Designing a minibinder for a ChsH2 OB-fold protein

Our target is a bacterial ChsH2 C-terminal OB-fold domain-containing protein.

Target sequence: MKMELNIYAYKCKRCGHIHYPYKTICKNCGENDHNEFDIVPLPKKGKLLTYTTLYNPPSDYEVPTLALGIVELEGGHRITGQLNIKNPKIGMNVEGKVEVVRKEAYNKHLGMVFYQA

Starting binder: GKRRRRIRDINELIDVRLNGVGGLYVVTIEVPRRLENVVRQILRKVRKKFPEAYIKVLETPPEDGVIFILLIFYSEEVAERAYDAVLNFEVEVN

Predicted starting complex, target first:
Amino acid sequence: MKMELNIYAYKCKRCGHIHYPYKTICKNCGENDHNEFDIVPLPKKGKLLTYTTLYNPPSDYEVPTLALGIVELEGGHRITGQLNIKNPKIGMNVEGKVEVVRKEAYNKHLGMVFYQA
Amino acid sequence: GKRRRRIRDINELIDVRLNGVGGLYVVTIEVPRRLENVVRQILRKVRKKFPEAYIKVLETPPEDGVIFILLIFYSEEVAERAYDAVLNFEVEVN
Repeated sequence: MKMELNIYAYKCKRCGHIHYPYKTICKNCGENDHNEFDIVPLPKKGKLLTYTTLYNPPSDYEVPTLALGIVELEGGHRITGQLNIKNPKIGMNVEGKVEVVRKEAYNKHLGMVFYQA
Repeated sequence: GKRRRRIRDINELIDVRLNGVGGLYVVTIEVPRRLENVVRQILRKVRKKFPEAYIKVLETPPEDGVIFILLIFYSEEVAERAYDAVLNFEVEVN
């Protein structure tokens, strides 16, 4: 059986604000009780709002450019993610997949990469 | 005494988010286009306080009316400090 990888976020029970990847203190309402956050998977389907390309990304990347987009996920939450889309277009339906996006010596870094849906 | 009009709760004017992208840490600041002068104020403060930030400014089509400022960092700690700092910026709406 093959397990599908997910990225998990912290959802404030008090106000519903989602923090990814690490916050347990709600930046929206100030809640800081660990018991007032749920761990939820990020939705993977969304719509591309805008995009850009980093030319000369930070030194640990193996590629000369990095495409980033702002995606409005199902549920209305917006995130910035990596794009692997040949001809991105604002309004395009996209779907994320958790992939190895950077390798450093013996370490692998996972990230959400968005594709045309 | 009162001076110029100020808006202290920047969360009512803009949205600020922080998320990781494969070992980068991106603070995303969403500003309604009607508040374009706030964008310039934010950029000045960020450039002064976080000179290491890789900055991108993006727009949506006019009907959406939003400006995004991306602050891109290699360090989680720096990105978190930037996120907190932006939430505490004092800006003027003229």

Nobody has measured binding here, and every structure and outcome is a computer prediction.

We begin with Y25F, on the binder's second strand, where the tyrosine has no steady contact with the target. Predicted binding is stronger, and this becomes our working design, the basis for the next comparison. The phenylalanine grazes target R102 and H109, while binder G23 and Y74 gain backbone hydrogen bonds to R102. Perhaps the ring settles more easily without its hydroxyl.

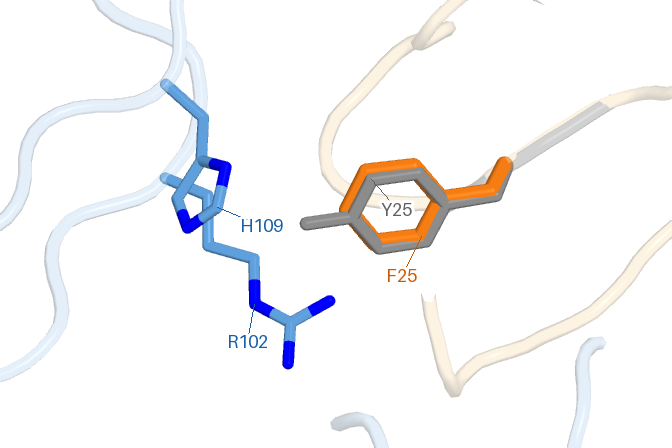
Y25F near R102 and H109, with the old binder overlaid on the new pose, the old side chain gray, the new one orange and target residues blue. In every panel, a dashed line is a polar contact in that particular model; the text follows the consensus of the predictions, so the two can differ.

Next comes G20P, on the first strand, where glycine only brushes target G111. Computed binding goes up, so we keep it. Proline rests against target H109, and binder G23 gains a backbone hydrogen bond to target V101. Proline's ring probably helps by adding contact surface and restraining a flexible backbone.

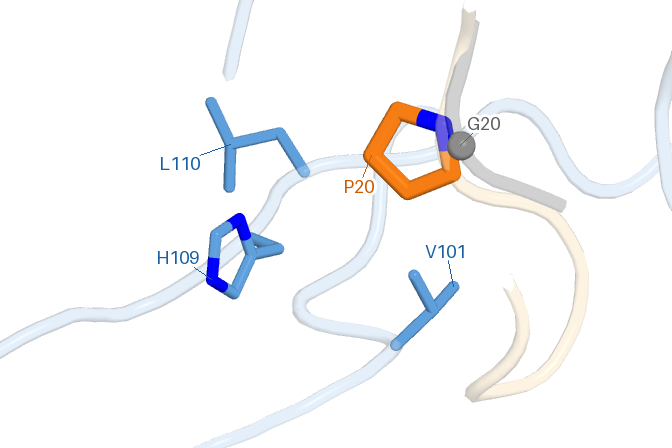
G20P with target V101, H109 and L110.

The third trial pairs F25L with L70F. Binder F25 now leans on target R102 and H109, while L70, on the fourth strand, just reaches target L68, I70 and T80. The pair is computed to be unfavorable, and we drop it. F70 presses against those three residues and target T52, but L25 loses H109. That loss may outweigh the gain, though we cannot separate the changes.

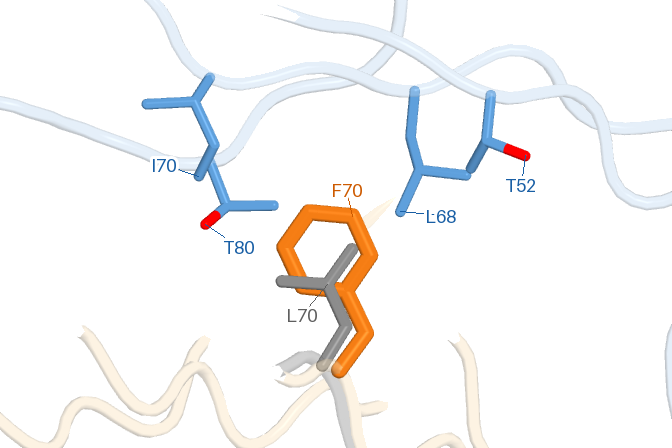
L70F with target T52, L68, I70 and T80.

F73Q replaces a fourth-strand ring that grazes target P58. Predicted binding hardly moves, and F73 stays. The glutamine finds no steady partner, suggesting that this position adds little to the interface.

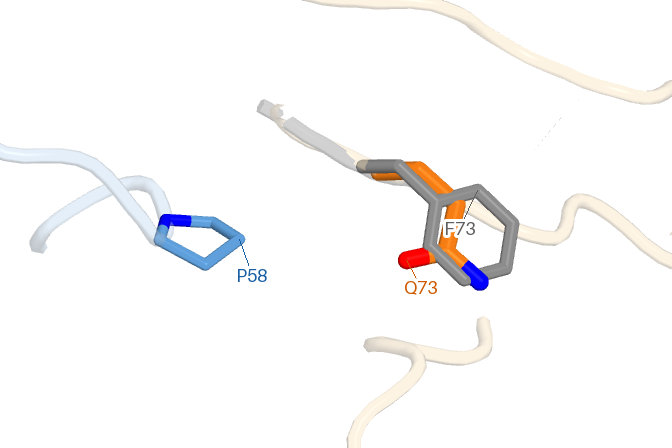
F73Q with target P58.

Now take R17Q and E30D together. On the first strand, R17 lies against target R78 and hydrogen-bonds to its backbone. On the second, E30 forms salt bridges with target K27 and R78. The combination is predicted to boost binding, and both enter the working design. Q17 keeps the backbone bond and meets target P21, while D30 bridges to R78 alone. Binder N11 and N19 gain hydrogen bonds to target K23 and Y20, respectively. Removing a positive charge beside R78 may help, but either change could be responsible.

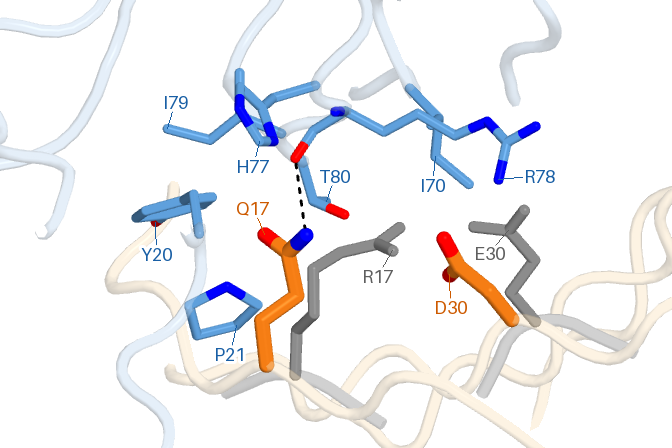
R17Q and E30D with target residues including Y20, P21 and R78.

F25Y restores the hydroxyl to the ring lying against target R102 and H109. Computed binding goes down, so F25 remains. Tyrosine keeps both contacts and even hydrogen-bonds to H109, but binder P20 loses that histidine, and binder D15 loses a salt bridge to target K23. The added bond seems to come at its neighbors' expense.

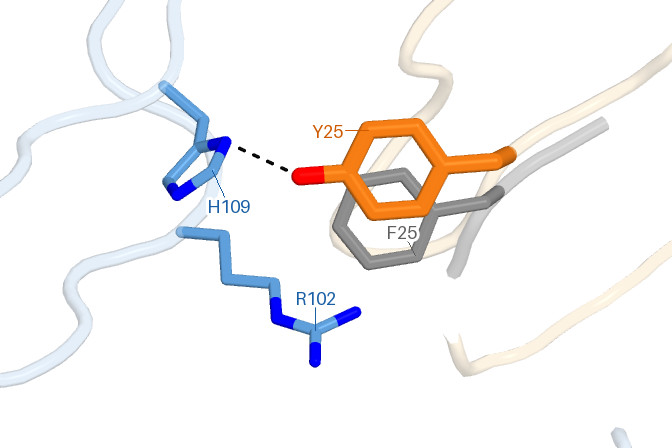
F25Y with target R102 and H109.

With T28Y, we replace a second-strand threonine that hydrogen-bonds to target T80. Predicted binding is weaker, and we retain threonine. The tyrosine lies across target I70 and T80 without that bond, so a small polar group probably fits here better than a bulky ring.

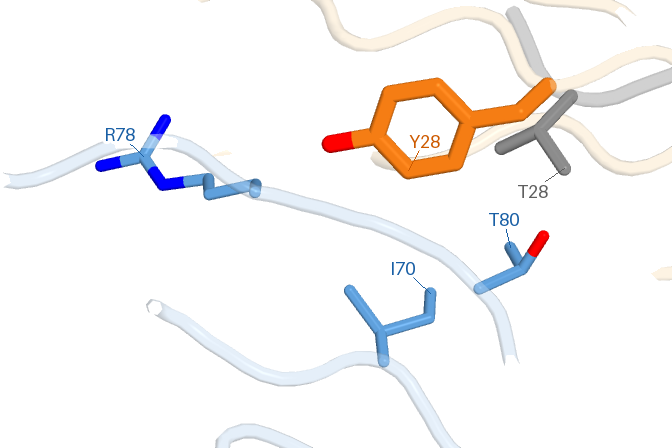
T28Y with target I70, R78 and T80.

F25W enlarges the ring that meets target R102 and H109. This is predicted to diminish binding and is set aside. Tryptophan holds on to H109 but loses R102. Phenylalanine appears to have the shape to engage both, with no polar group to accommodate.

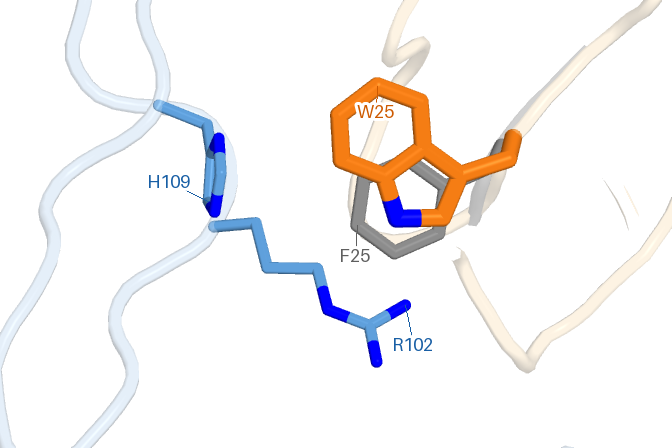
F25W with target R102 and H109.

In the loop between the first two strands, G23M replaces a glycine whose backbone hydrogen-bonds to target V101 and R102. The change is computed to be unfavorable, so glycine stays. Methionine keeps the bond to R102 and rests against it, but the V101 bond disappears. Glycine's flexibility may be what lets the two backbones pair.

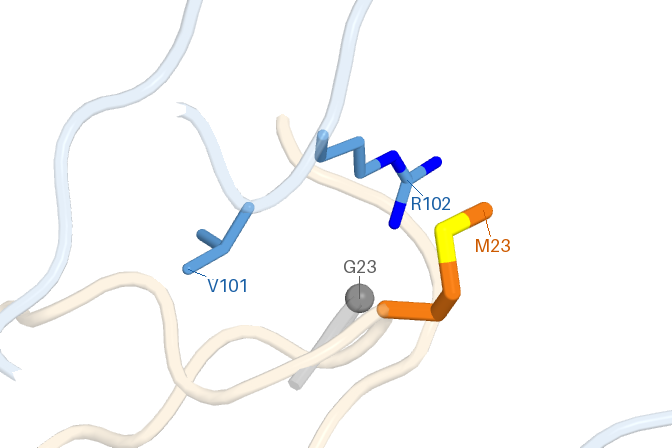
G23M with target V101 and R102.

V21F alters a first-strand valine nestled among target L68, T80, G81 and Q82. Predicted binding is far weaker, and we keep valine. The binder shifts its pose, with the phenylalanine meeting target I7, Y20 and I79 instead. The likely explanation is that the ring cannot fit where valine sits.

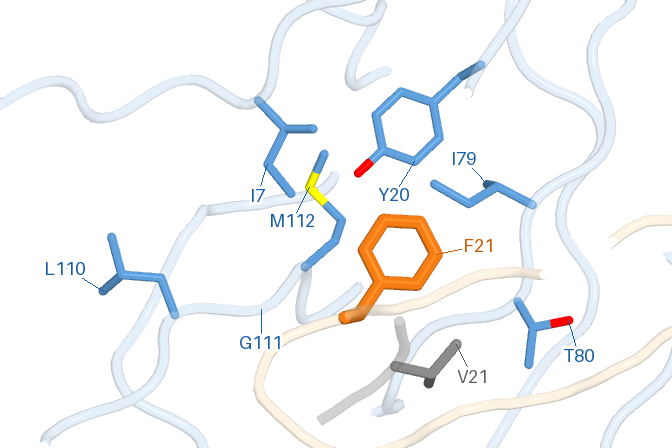
V21F, with the old binder overlaid on the new pose, near target residues including I7, Y20 and I79.

P20F exchanges the proline that sits against target H109 and L110. Computed binding falls, leaving the working design as it is. Phenylalanine touches the same pair, though more distant contacts slip, including binder P61 with target I90. This suggests that proline contributes backbone shape as well as surface.

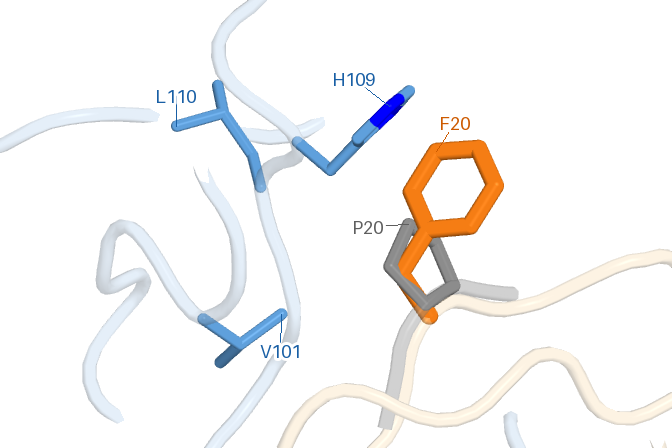
P20F with target V101, H109 and L110.

The next trial combines E12K, at a loop position with no steady target contact, and F25Y, at the ring beside target R102 and H109. Together they are predicted to diminish binding, and neither is kept. K12 finds no partner, and Y25 retains only R102. Since F25Y is unfavorable alone, it could explain this result without any effect from the charge reversal.

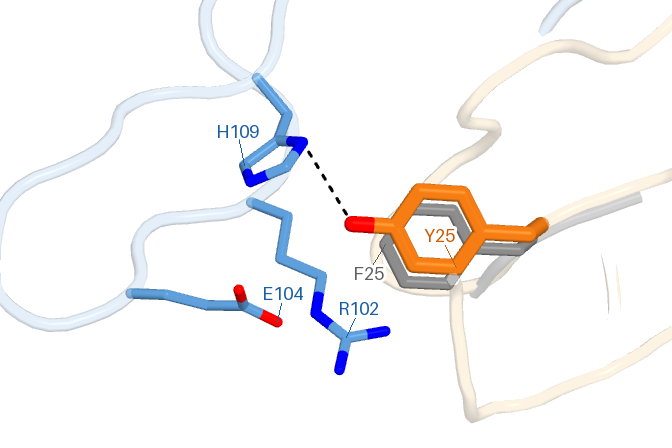
F25Y with target R102, E104 and H109.

Now N11P accompanies P20F. Binder N11, in a loop, hydrogen-bonds to target K23, and P20 contacts target H109 and L110. Predicted binding is weaker, so we discard both. P11 loses the bond and just brushes target K27, while F20 only skims its surroundings. Replacing P20 may be enough to account for the decline.

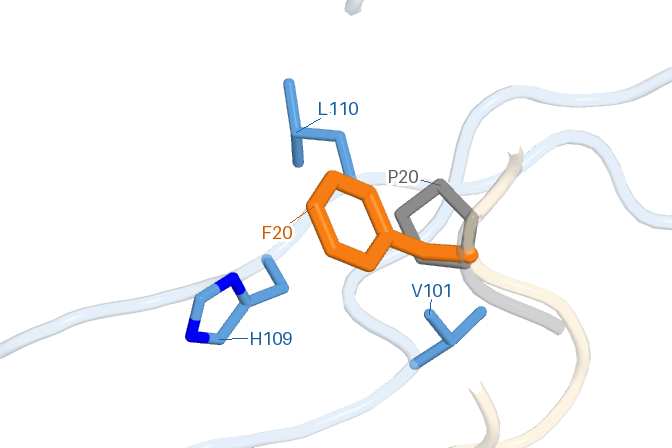
P20F with target V101, H109 and L110.

On the second helix, E76R replaces a glutamate that touches target H109 and sits near the like charge of target E104. Computed binding is about the same, and E76 stays. Arginine keeps the histidine contact and makes a salt bridge with E104, while binder N11 loses its bond to target K23. The gain and loss may offset each other.

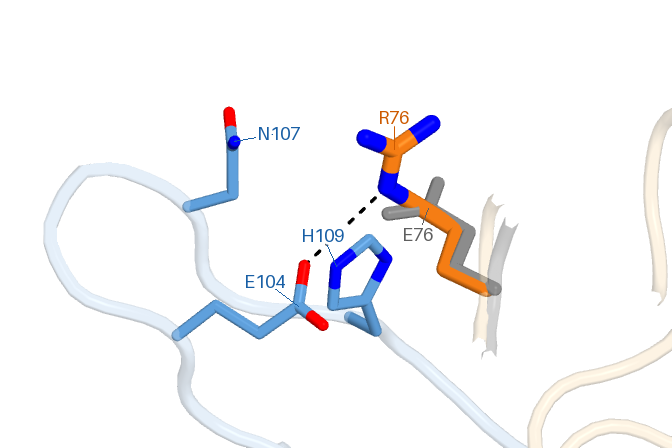
E76R with target E104, N107 and H109.

D30S and L58V come as a pair. D30 has its salt bridge to target R78, and L58, on the third strand, covers target T50, Y51 and T52. Predicted binding is essentially unchanged, and neither is carried forward. Serine scarcely reaches R78 and valine loses Y51, but binder V66 now meets R78 and binder Y54 bonds to the backbone of target Y55. These new contacts may compensate.

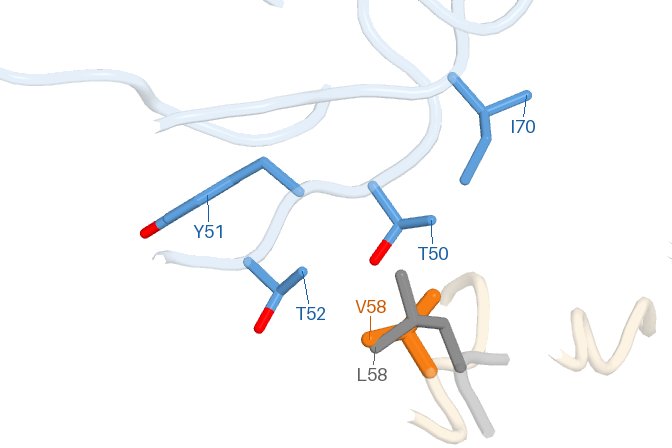
L58V with target T50, Y51, T52 and I70.

G22H adds a side chain to a loop glycine that lightly contacts target L66, Q82 and V101. Computed binding goes down, and we stay with glycine. Histidine reaches target Y61 and V63, and its backbone bonds to Q82, but binder V21 loses contact with target T80 and Q82. The extra bulk probably unseats that valine.

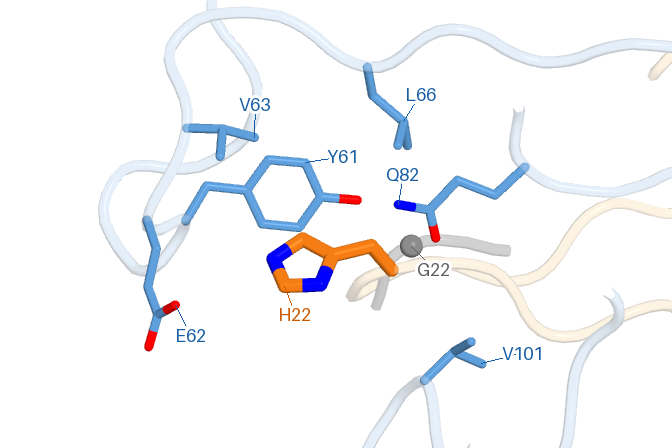
G22H with target residues including Y61, V63 and Q82.

L70I reshapes a fourth-strand side chain that just reaches target L68 and I70. The change is computed to be neutral, so leucine remains. Isoleucine makes the same light contacts, apparently serving equally well.

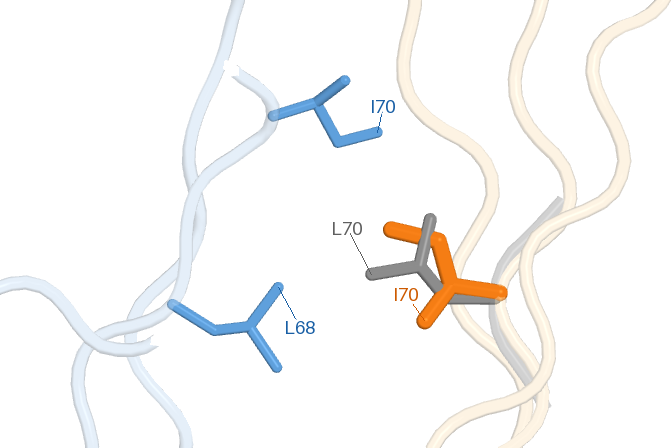
L70I with target L68 and I70.

The best design overall carries Y25F, G20P, R17Q and E30D. Its predicted binding is far stronger than that of the starting binder, and its interface is modelled with confidence.

Final binder: GKRRRRIRDINELIDVQLNPVGGLFVVTIDVPRRLENVVRQILRKVRKKFPEAYIKVLETPPEDGVIFILLIFYSEEVAERAYDAVLNFEVEVN

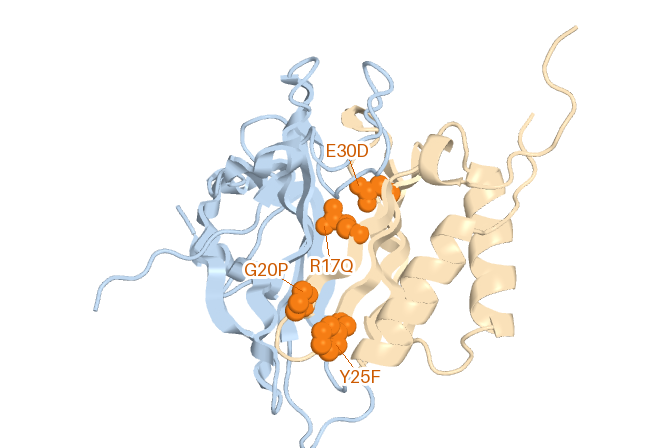
The whole final complex, with the target pale blue, the binder pale orange and side chains that differ from the start as orange spheres.

So what does this target want? The predictions favor a close fit along binder positions 20 to 25: a rigid proline at 20 against target H109 and L110, a compact valine at 21 beside target T80 to Q82, glycines at 22 and 23, and phenylalanine at 25 spanning target R102 and H109. They also favor a small hydrogen-bonding threonine at 28 facing target T80, and, as a pair, glutamine at 17 and aspartate at 30 around target R78.

Binder Y54, L58, F68 and I72 supply a largely nonpolar surface against target T50 to T52, L54 and I70, although these trials say little about alternatives there. Binder positions 70, 73 and 76 each tolerate the single change tried. What the predictions discourage is extra bulk at binder positions 20 to 23, above all at 21, a large ring at 28, and tyrosine or tryptophan at 25, even when the replacement makes a new contact of its own.